# Designing a minibinder against an HK97 gp10 family phage protein

The target was an HK97 gp10 family phage protein from Clostridium, or possibly one domain of it.

Target sequence: MKKRLAKKIEKMRRKKIHEALEMVLEINTTQVRSQELTGRKPTAFFSFSGHVADVDVSMYQNGWSFTRGAEGRWSAQAFLDHAGDMERLLKELANKKKELQDAGKM

Starting binder, 91 residues: GMKMDVFRQPNRLIVSFRDPKGELALEVDAFKKDGKYYVNLKLYRLEDGVIKVKQAFASGKNVDELLKIDFPDFSEHKKEIDEALELFKKQ

The predicted pose of the binder on its target:
């Protein structure tokens, strides 16, 4: 009984993590970027920290460079063991993706 | 001097330090989860046209414990790390 519930939770968590990663890939694509391109196009970062069950998405909506500080920075953090966290992260990330699409930035 | 930028969230503070030459970026990401305190460090350095990254992660019962942690690969940036953690403590 507990084993089945744990497997369902694991499957659901993995699905949501993959959904977040897919949106990061849609923002970045998988094409290797020059520093010039990274510096002028939306750039997203995905991180999973297993020891705290942390999923983090960070984004520089106007590009990442050594000289552009926090301009256009957006971040969302979700803890897998906190109810609702991943759902909120997915909603916020989807809204950001739509915002970028509407602005012609992706 | 490094330029400092702060991104604030409930229970989280991200501080970016960037040098004027555009060759160094340090990110201090501090957050609280379930009564414990965490810091994630990323140092980006441009060396001979290549971006190199170092990272460290630590936890403690409070911010004062984080302030006591020695990060060997970040020793030259202890001032910036401590400044970011003090800002997080006051939040």
């Amino acid at each position: 009984m507990k084993k089945r519930l744990a497997k369902k939770i694991e499957k659901m968590r993995r699905k949501k993590i993959h959904e977040a990663l897919e949106m990061v890939l849609e923002i970045n694509t998988t094409q290797v970027r020059s520093q010039e391109l990274t510096g002028r196009k939306p750039t997203a970062f995905f991180s999973f920290s297993g020891h705290v069950a942390d999923v983090d998405v960070s984004m520089y909506q106007n590009g990442w460079s050594f000289t552009r500080g926090a301009e256009g920075r957006w971040s969302a953090q979700a803890f897998l063991d906190h109810a609702g966290d991943m759902e909120r992260l997915l909603k916020e990330l989807a809204n950001k993706k739509k915002e970028l699409q509407d602005a012609g930035k992706m | 001097g490094m330029k400092m930028d702060v991104f604030r969230q409930p229970n989280r503070l991200i501080v970016s330090f960037r040098d004027p030459k555009g060759e160094l970026a340090l990110e201090v990401d501090a957050f609280k989860k379930d009564g414990k305190y965490y810091v994630n460090l990323k140092l980006y350095r441009l060396e001979d046209g290549v971006i190199k990254v170092k990272q460290a992660f630590a936890s403690g019962k409070n911010v004062d414990e984080l302030l006591k942690i020695d990060f060997p690969d970040f020793s030259e940036h202890k001032k910036e790390i401590d400044e970011a953690l003090e800002l997080f403590k006051k939040q």

The target's site consisted mainly of strand residues, including D56, Y60, R73, Q77 and F79, and loops bearing V52, W64 to A70, D81 and H82. Every structure and effect on binding described here came from computation rather than experiment. Each variant was made from, and compared with, the best design so far, called the working design, which stayed the same unless a change was adopted.

1. Under R45M, predicted binding to the target was essentially unaffected. On the binder's fourth strand, arginine and methionine alike only grazed target F66, suggesting that the positive charge contributed little here.

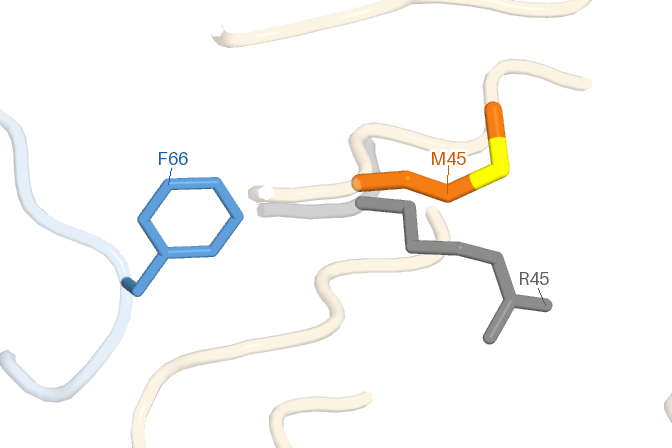
R45M beside target F66; close-ups show old side chains in gray, new ones in orange and target residues in blue. Here and below, any dashes link polar atoms that lie close in one sampled model; the description keeps to bonds found in a majority of the models.

2. The D5L, F7E, R18D variant was predicted to bind less tightly than the working design. On the binder's first strand, L5 packed against target R68 instead of G69 and A70, and E7 gained a salt bridge to target R73. On the second, D18 formed a salt bridge to target R68 but lost arginine's hydrogen bond to the target S65 backbone. New charge pairs did not guarantee improvement, though no single change could be blamed.

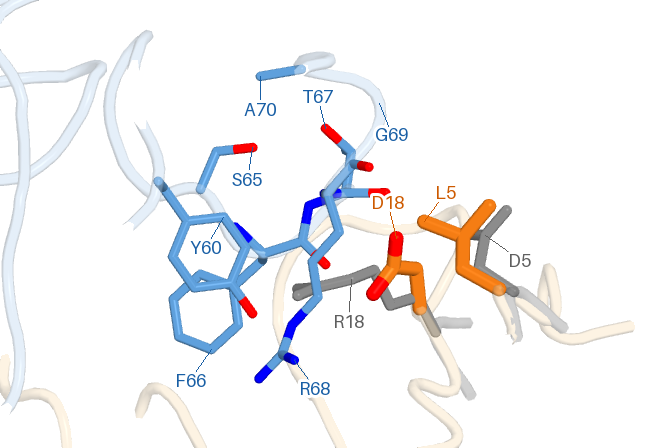
R18D and D5L with target Y60 and S65 to A70.

3. Adding F7I, E27Q and L46M was expected to make little difference to binding. Binder I7 packed against target R73, while Q27, on the third strand, replaced a salt bridge to that arginine with a hydrogen bond. M46, on the fourth, preserved leucine's packing on target F66. Binder I14 lost its contact with R73, so gains and losses may have canceled.

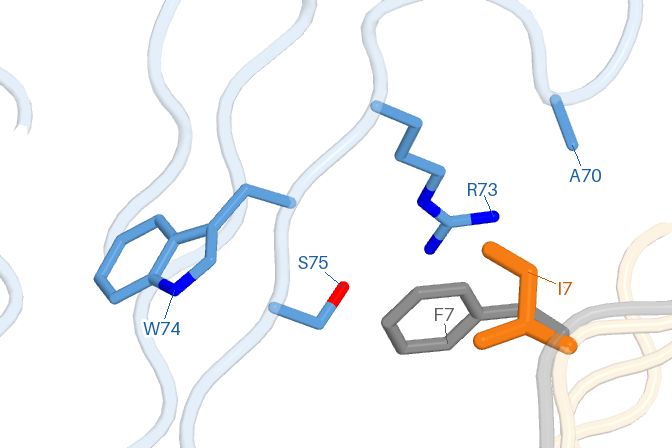
F7I with target A70, R73, W74 and S75.

4. Under R12K, modelled binding was worse. Lysine kept this second-strand position's salt bridge to target D56 but lost the packing against target Q77. Arginine's broad, flat guanidinium group probably offered a contact surface that charge alone could not replace.

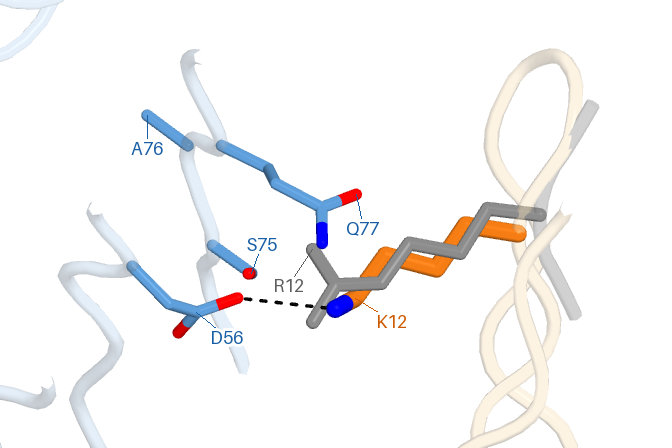
R12K with target D56, S75, A76 and Q77.

5. The L46E variant was predicted to bind less tightly. Leucine had packed on target F66, whereas glutamate made no lasting contact, and binder A25 also lost touch with that ring. Since methionine had retained the packing, this position appeared to need a nonpolar side chain.

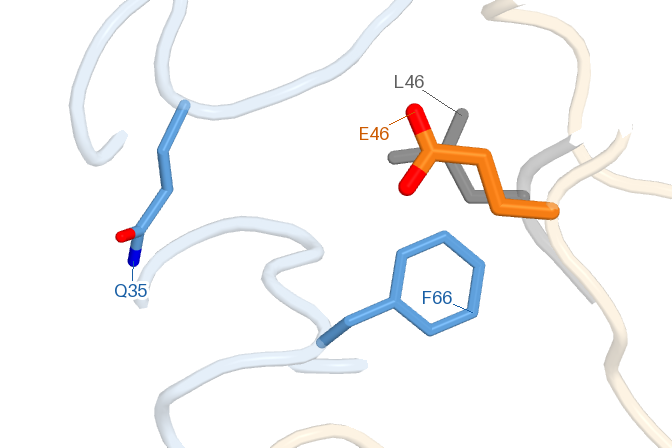
L46E with target Q35 and F66.

6. Adding F31Y was expected to leave binding about the same. The third-strand ring still lay against target Q77 and F79, although it no longer packed on target V52. Keeping an aromatic face there seemed sufficient to accommodate the extra hydroxyl.

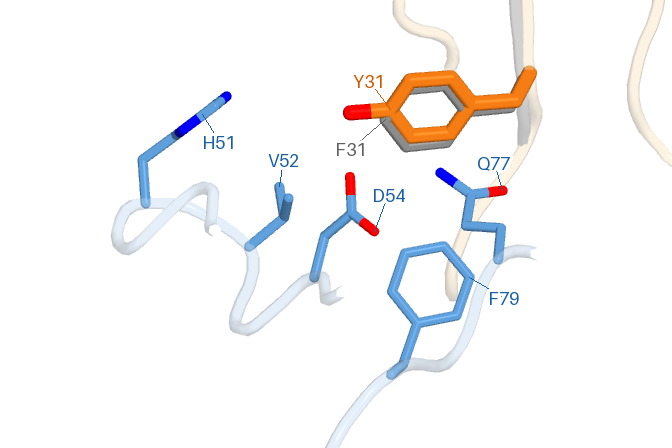
F31Y with target H51, V52, D54, Q77 and F79.

7. Under G49S, computed binding was worse. Neither residue made steady contact with the target from this binder loop, so the contacts did not explain the loss. The loop may have needed a backbone shape that glycine adopts more easily.

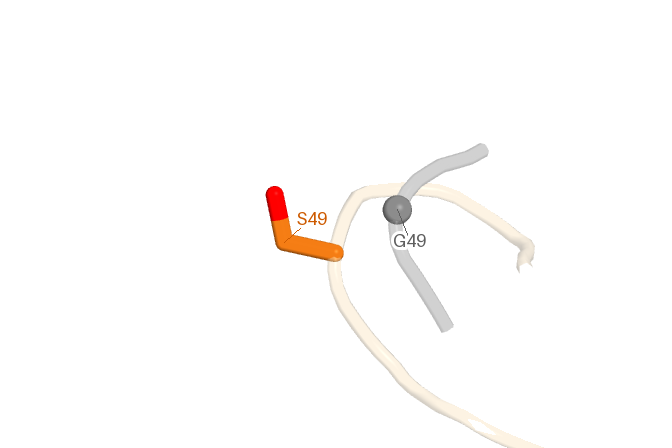
G49S, with no target residue close enough to be drawn.

8. The D34Y variant was predicted to bind far less tightly. The binder's loop aspartate had hydrogen-bonded to target H82, despite lying near the like charge of target D81. With tyrosine, the binder could not be placed reliably on the target. Losing that bond or introducing a bulky ring may have outweighed any relief of repulsion.

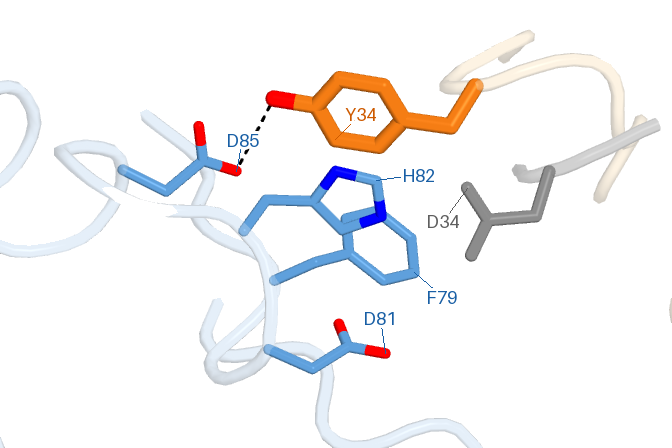
D34Y with target F79, D81, H82 and D85.

9. Adding E23N, D29N and F71L was expected to tighten binding, and this variant became the working design. On the binder's third strand, N29 hydrogen-bonded to target D56, which aspartate had not done; an amide can donate a hydrogen bond where a second carboxylate would repel. In the binder's loops, position 23 still only brushed target F66, and position 71 had no stable target contact. Binder S16 also gained a hydrogen bond to target R73. The N29 bond was a plausible contributor, but the three changes were not separated.

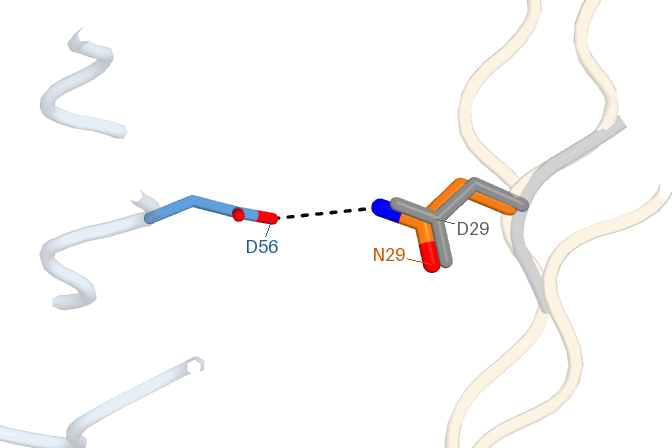
D29N with target D56.

10. Under R45K, predicted binding was far worse. Lysine lost the faint contact with target F66, and binder R18 lost both its packing on F66 and its hydrogen bond to the target S65 backbone. Methionine had been tolerated in the earlier design, so the cause may have been a shifted fit against this target loop rather than a strict need for arginine.

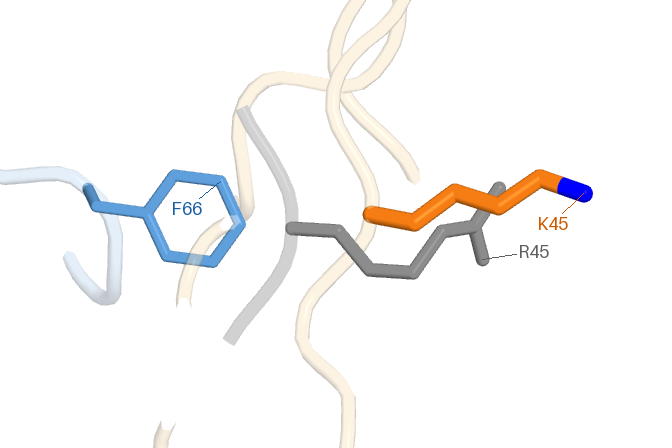
R45K with target F66.

11. The R12K, R18N, N29V variant was predicted to bind less tightly. Binder K12 again lost the packing on target Q77. N18 hydrogen-bonded to the target F66 backbone in place of the S65 and R68 backbones, and nonpolar V29 gave up the bond to target D56. Because R12K had been unfavorable alone, the cost of the other two changes remained uncertain.

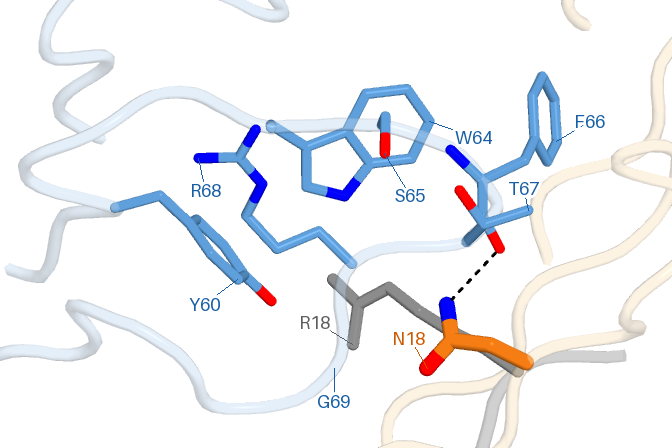
R18N with target Y60 and W64 to G69.

12. Adding F7M, I14L and I51A was expected to leave binding much as it was. Binder position 7 moved from target W74 and S75 onto R73, while second-strand L14 barely reached that arginine, against which isoleucine had packed. On the fifth strand, even the small A51 still packed on target F66. Taken together, these nonpolar replacements seemed interchangeable with the originals.

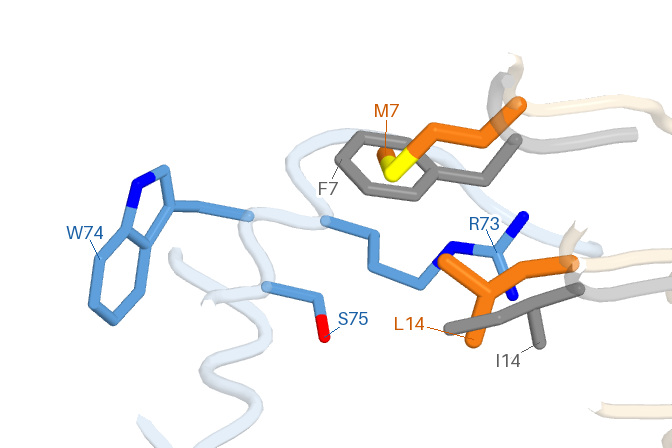
F7M and I14L with target R73, W74 and S75.

13. Under S16E, modelled binding was better, and the change was adopted. Serine on the binder's second strand had hydrogen-bonded to target R73. Glutamate formed a salt bridge with it and also reached target Y60, adding a hydrogen bond and packing. Its greater length and negative charge probably suited this pair of partners.

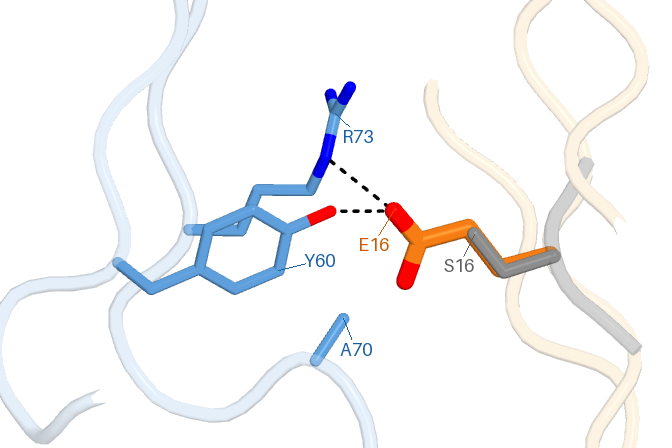
S16E with target Y60, A70 and R73.

14. The D5N variant was predicted to bind far less tightly. Binder D5 had packed on target A70, which asparagine scarcely touched. Farther away, binder R18 and A25 lost their packing on target F66, and N29 lost its bond to target D56. The two side chains are similar in size, so removing the charge may have shifted the wider interface.

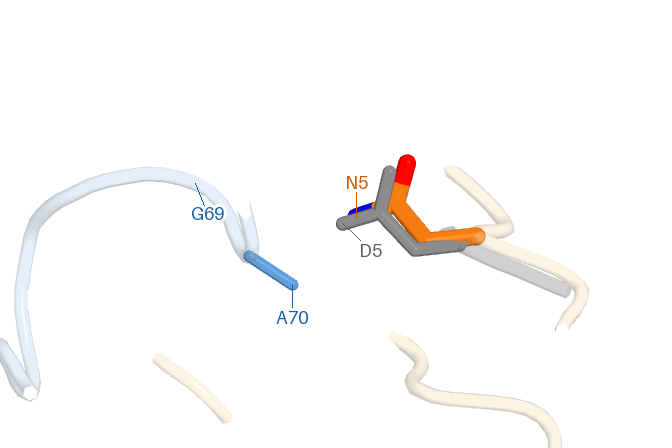
D5N with target G69 and A70.

15. Adding N23L was expected to weaken binding. Leucine in this binder loop only skimmed target F66, just as asparagine had. The more hydrophobic side chain gained no packing, and the contacts left the decline unexplained.

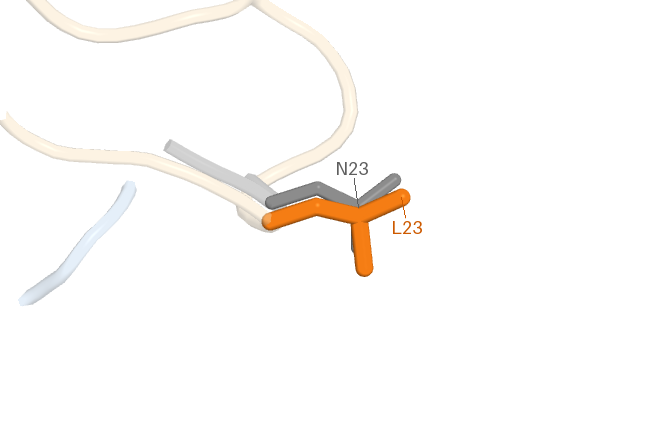
N23L, with no target residue close enough to be drawn.

16. Under A56G, computed binding was better, and the change was carried forward. This position on the binder's fifth strand made no steady target contact before or after. Removing the methyl group may have let the sheet adjust, but the contacts offered no explanation.

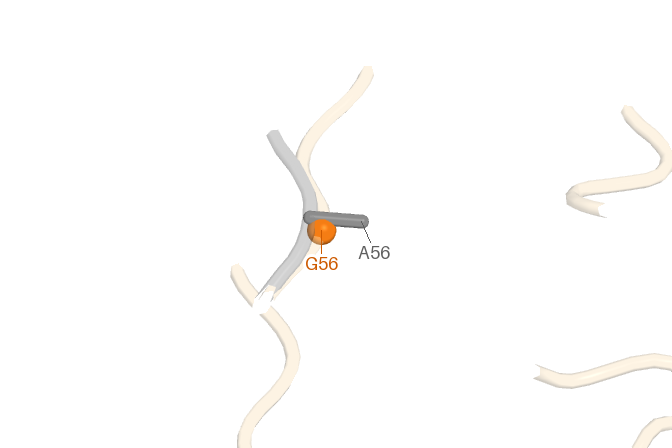
A56G, with no target residue close enough to be drawn.

17. The K33N variant was predicted to bind far less tightly. From the binder's third strand, lysine had hydrogen-bonded to the target V52 backbone, packed on target F79 and H82, and formed a salt bridge with target D81. The variant yielded no trustworthy bound arrangement, probably because short, neutral asparagine lacked the reach and charge for these roles.

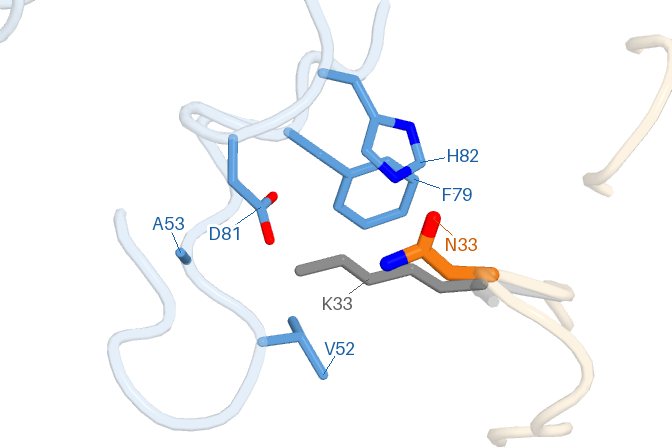
K33N, laid onto the earlier design's pose, with target V52, A53, F79, D81 and H82.

18. Adding E16L, F31L and Y38F was expected to weaken binding greatly. The changes removed the binder carboxylate that engaged target Y60 and R73, the ring that lay on target Q77 and F79, and the hydroxyl of a fourth-strand tyrosine packed on target V52. The variant's position on the target was too uncertain to assign new contacts, and the loss could not be divided among the changes.

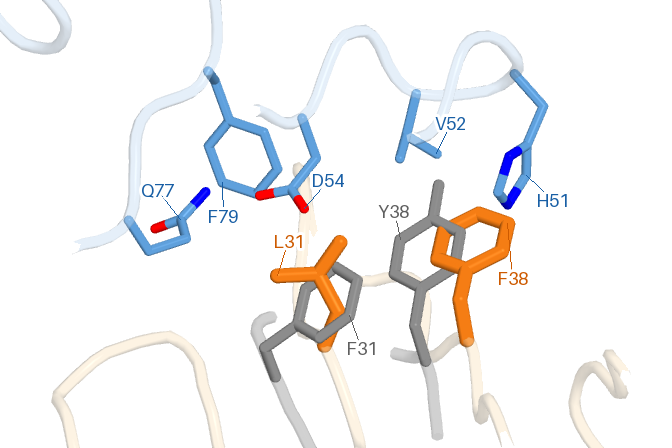
F31L and Y38F with target H51, V52, D54, Q77 and F79.

The best design overall was variant 16, carrying S16E, E23N, D29N, A56G and F71L. Its interface was modelled with confidence, and its predicted binding was far better than that of the starting design.

Final sequence: GMKMDVFRQPNRLIVEFRDPKGNLALEVNAFKKDGKYYVNLKLYRLEDGVIKVKQGFASGKNVDELLKIDLPDFSEHKKEIDEALELFKKQ

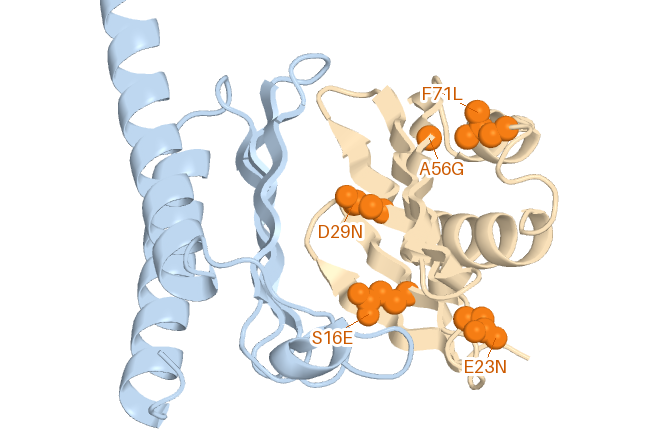
The final complex, with the target pale blue, the binder pale orange and side chains that differ from the start as orange spheres.

For this target, the predictions favored long, charged binder side chains that both paired and packed: R12 against target D56 and Q77, E16 against target Y60 and R73, and K33 against target D81, F79 and H82. Binder D5 and D34 were best retained. With less direct support, the models favored a neutral hydrogen-bond donor at binder position 29, facing target D56, and arginine at 18, along the target S65 to R68 backbone. They also favored an aromatic ring at binder position 31, over target Q77 and F79, and a nonpolar side chain at 46, joining binder A25, Y44 and I51 around target F66.

The predictions argued against shortening binder R12 or K33, neutralizing D5, and placing tyrosine at 34, glutamate at 46, lysine at 45 or leucine at 23. They also preferred glycine at binder positions 49 and 56, although neither made steady contact with the target.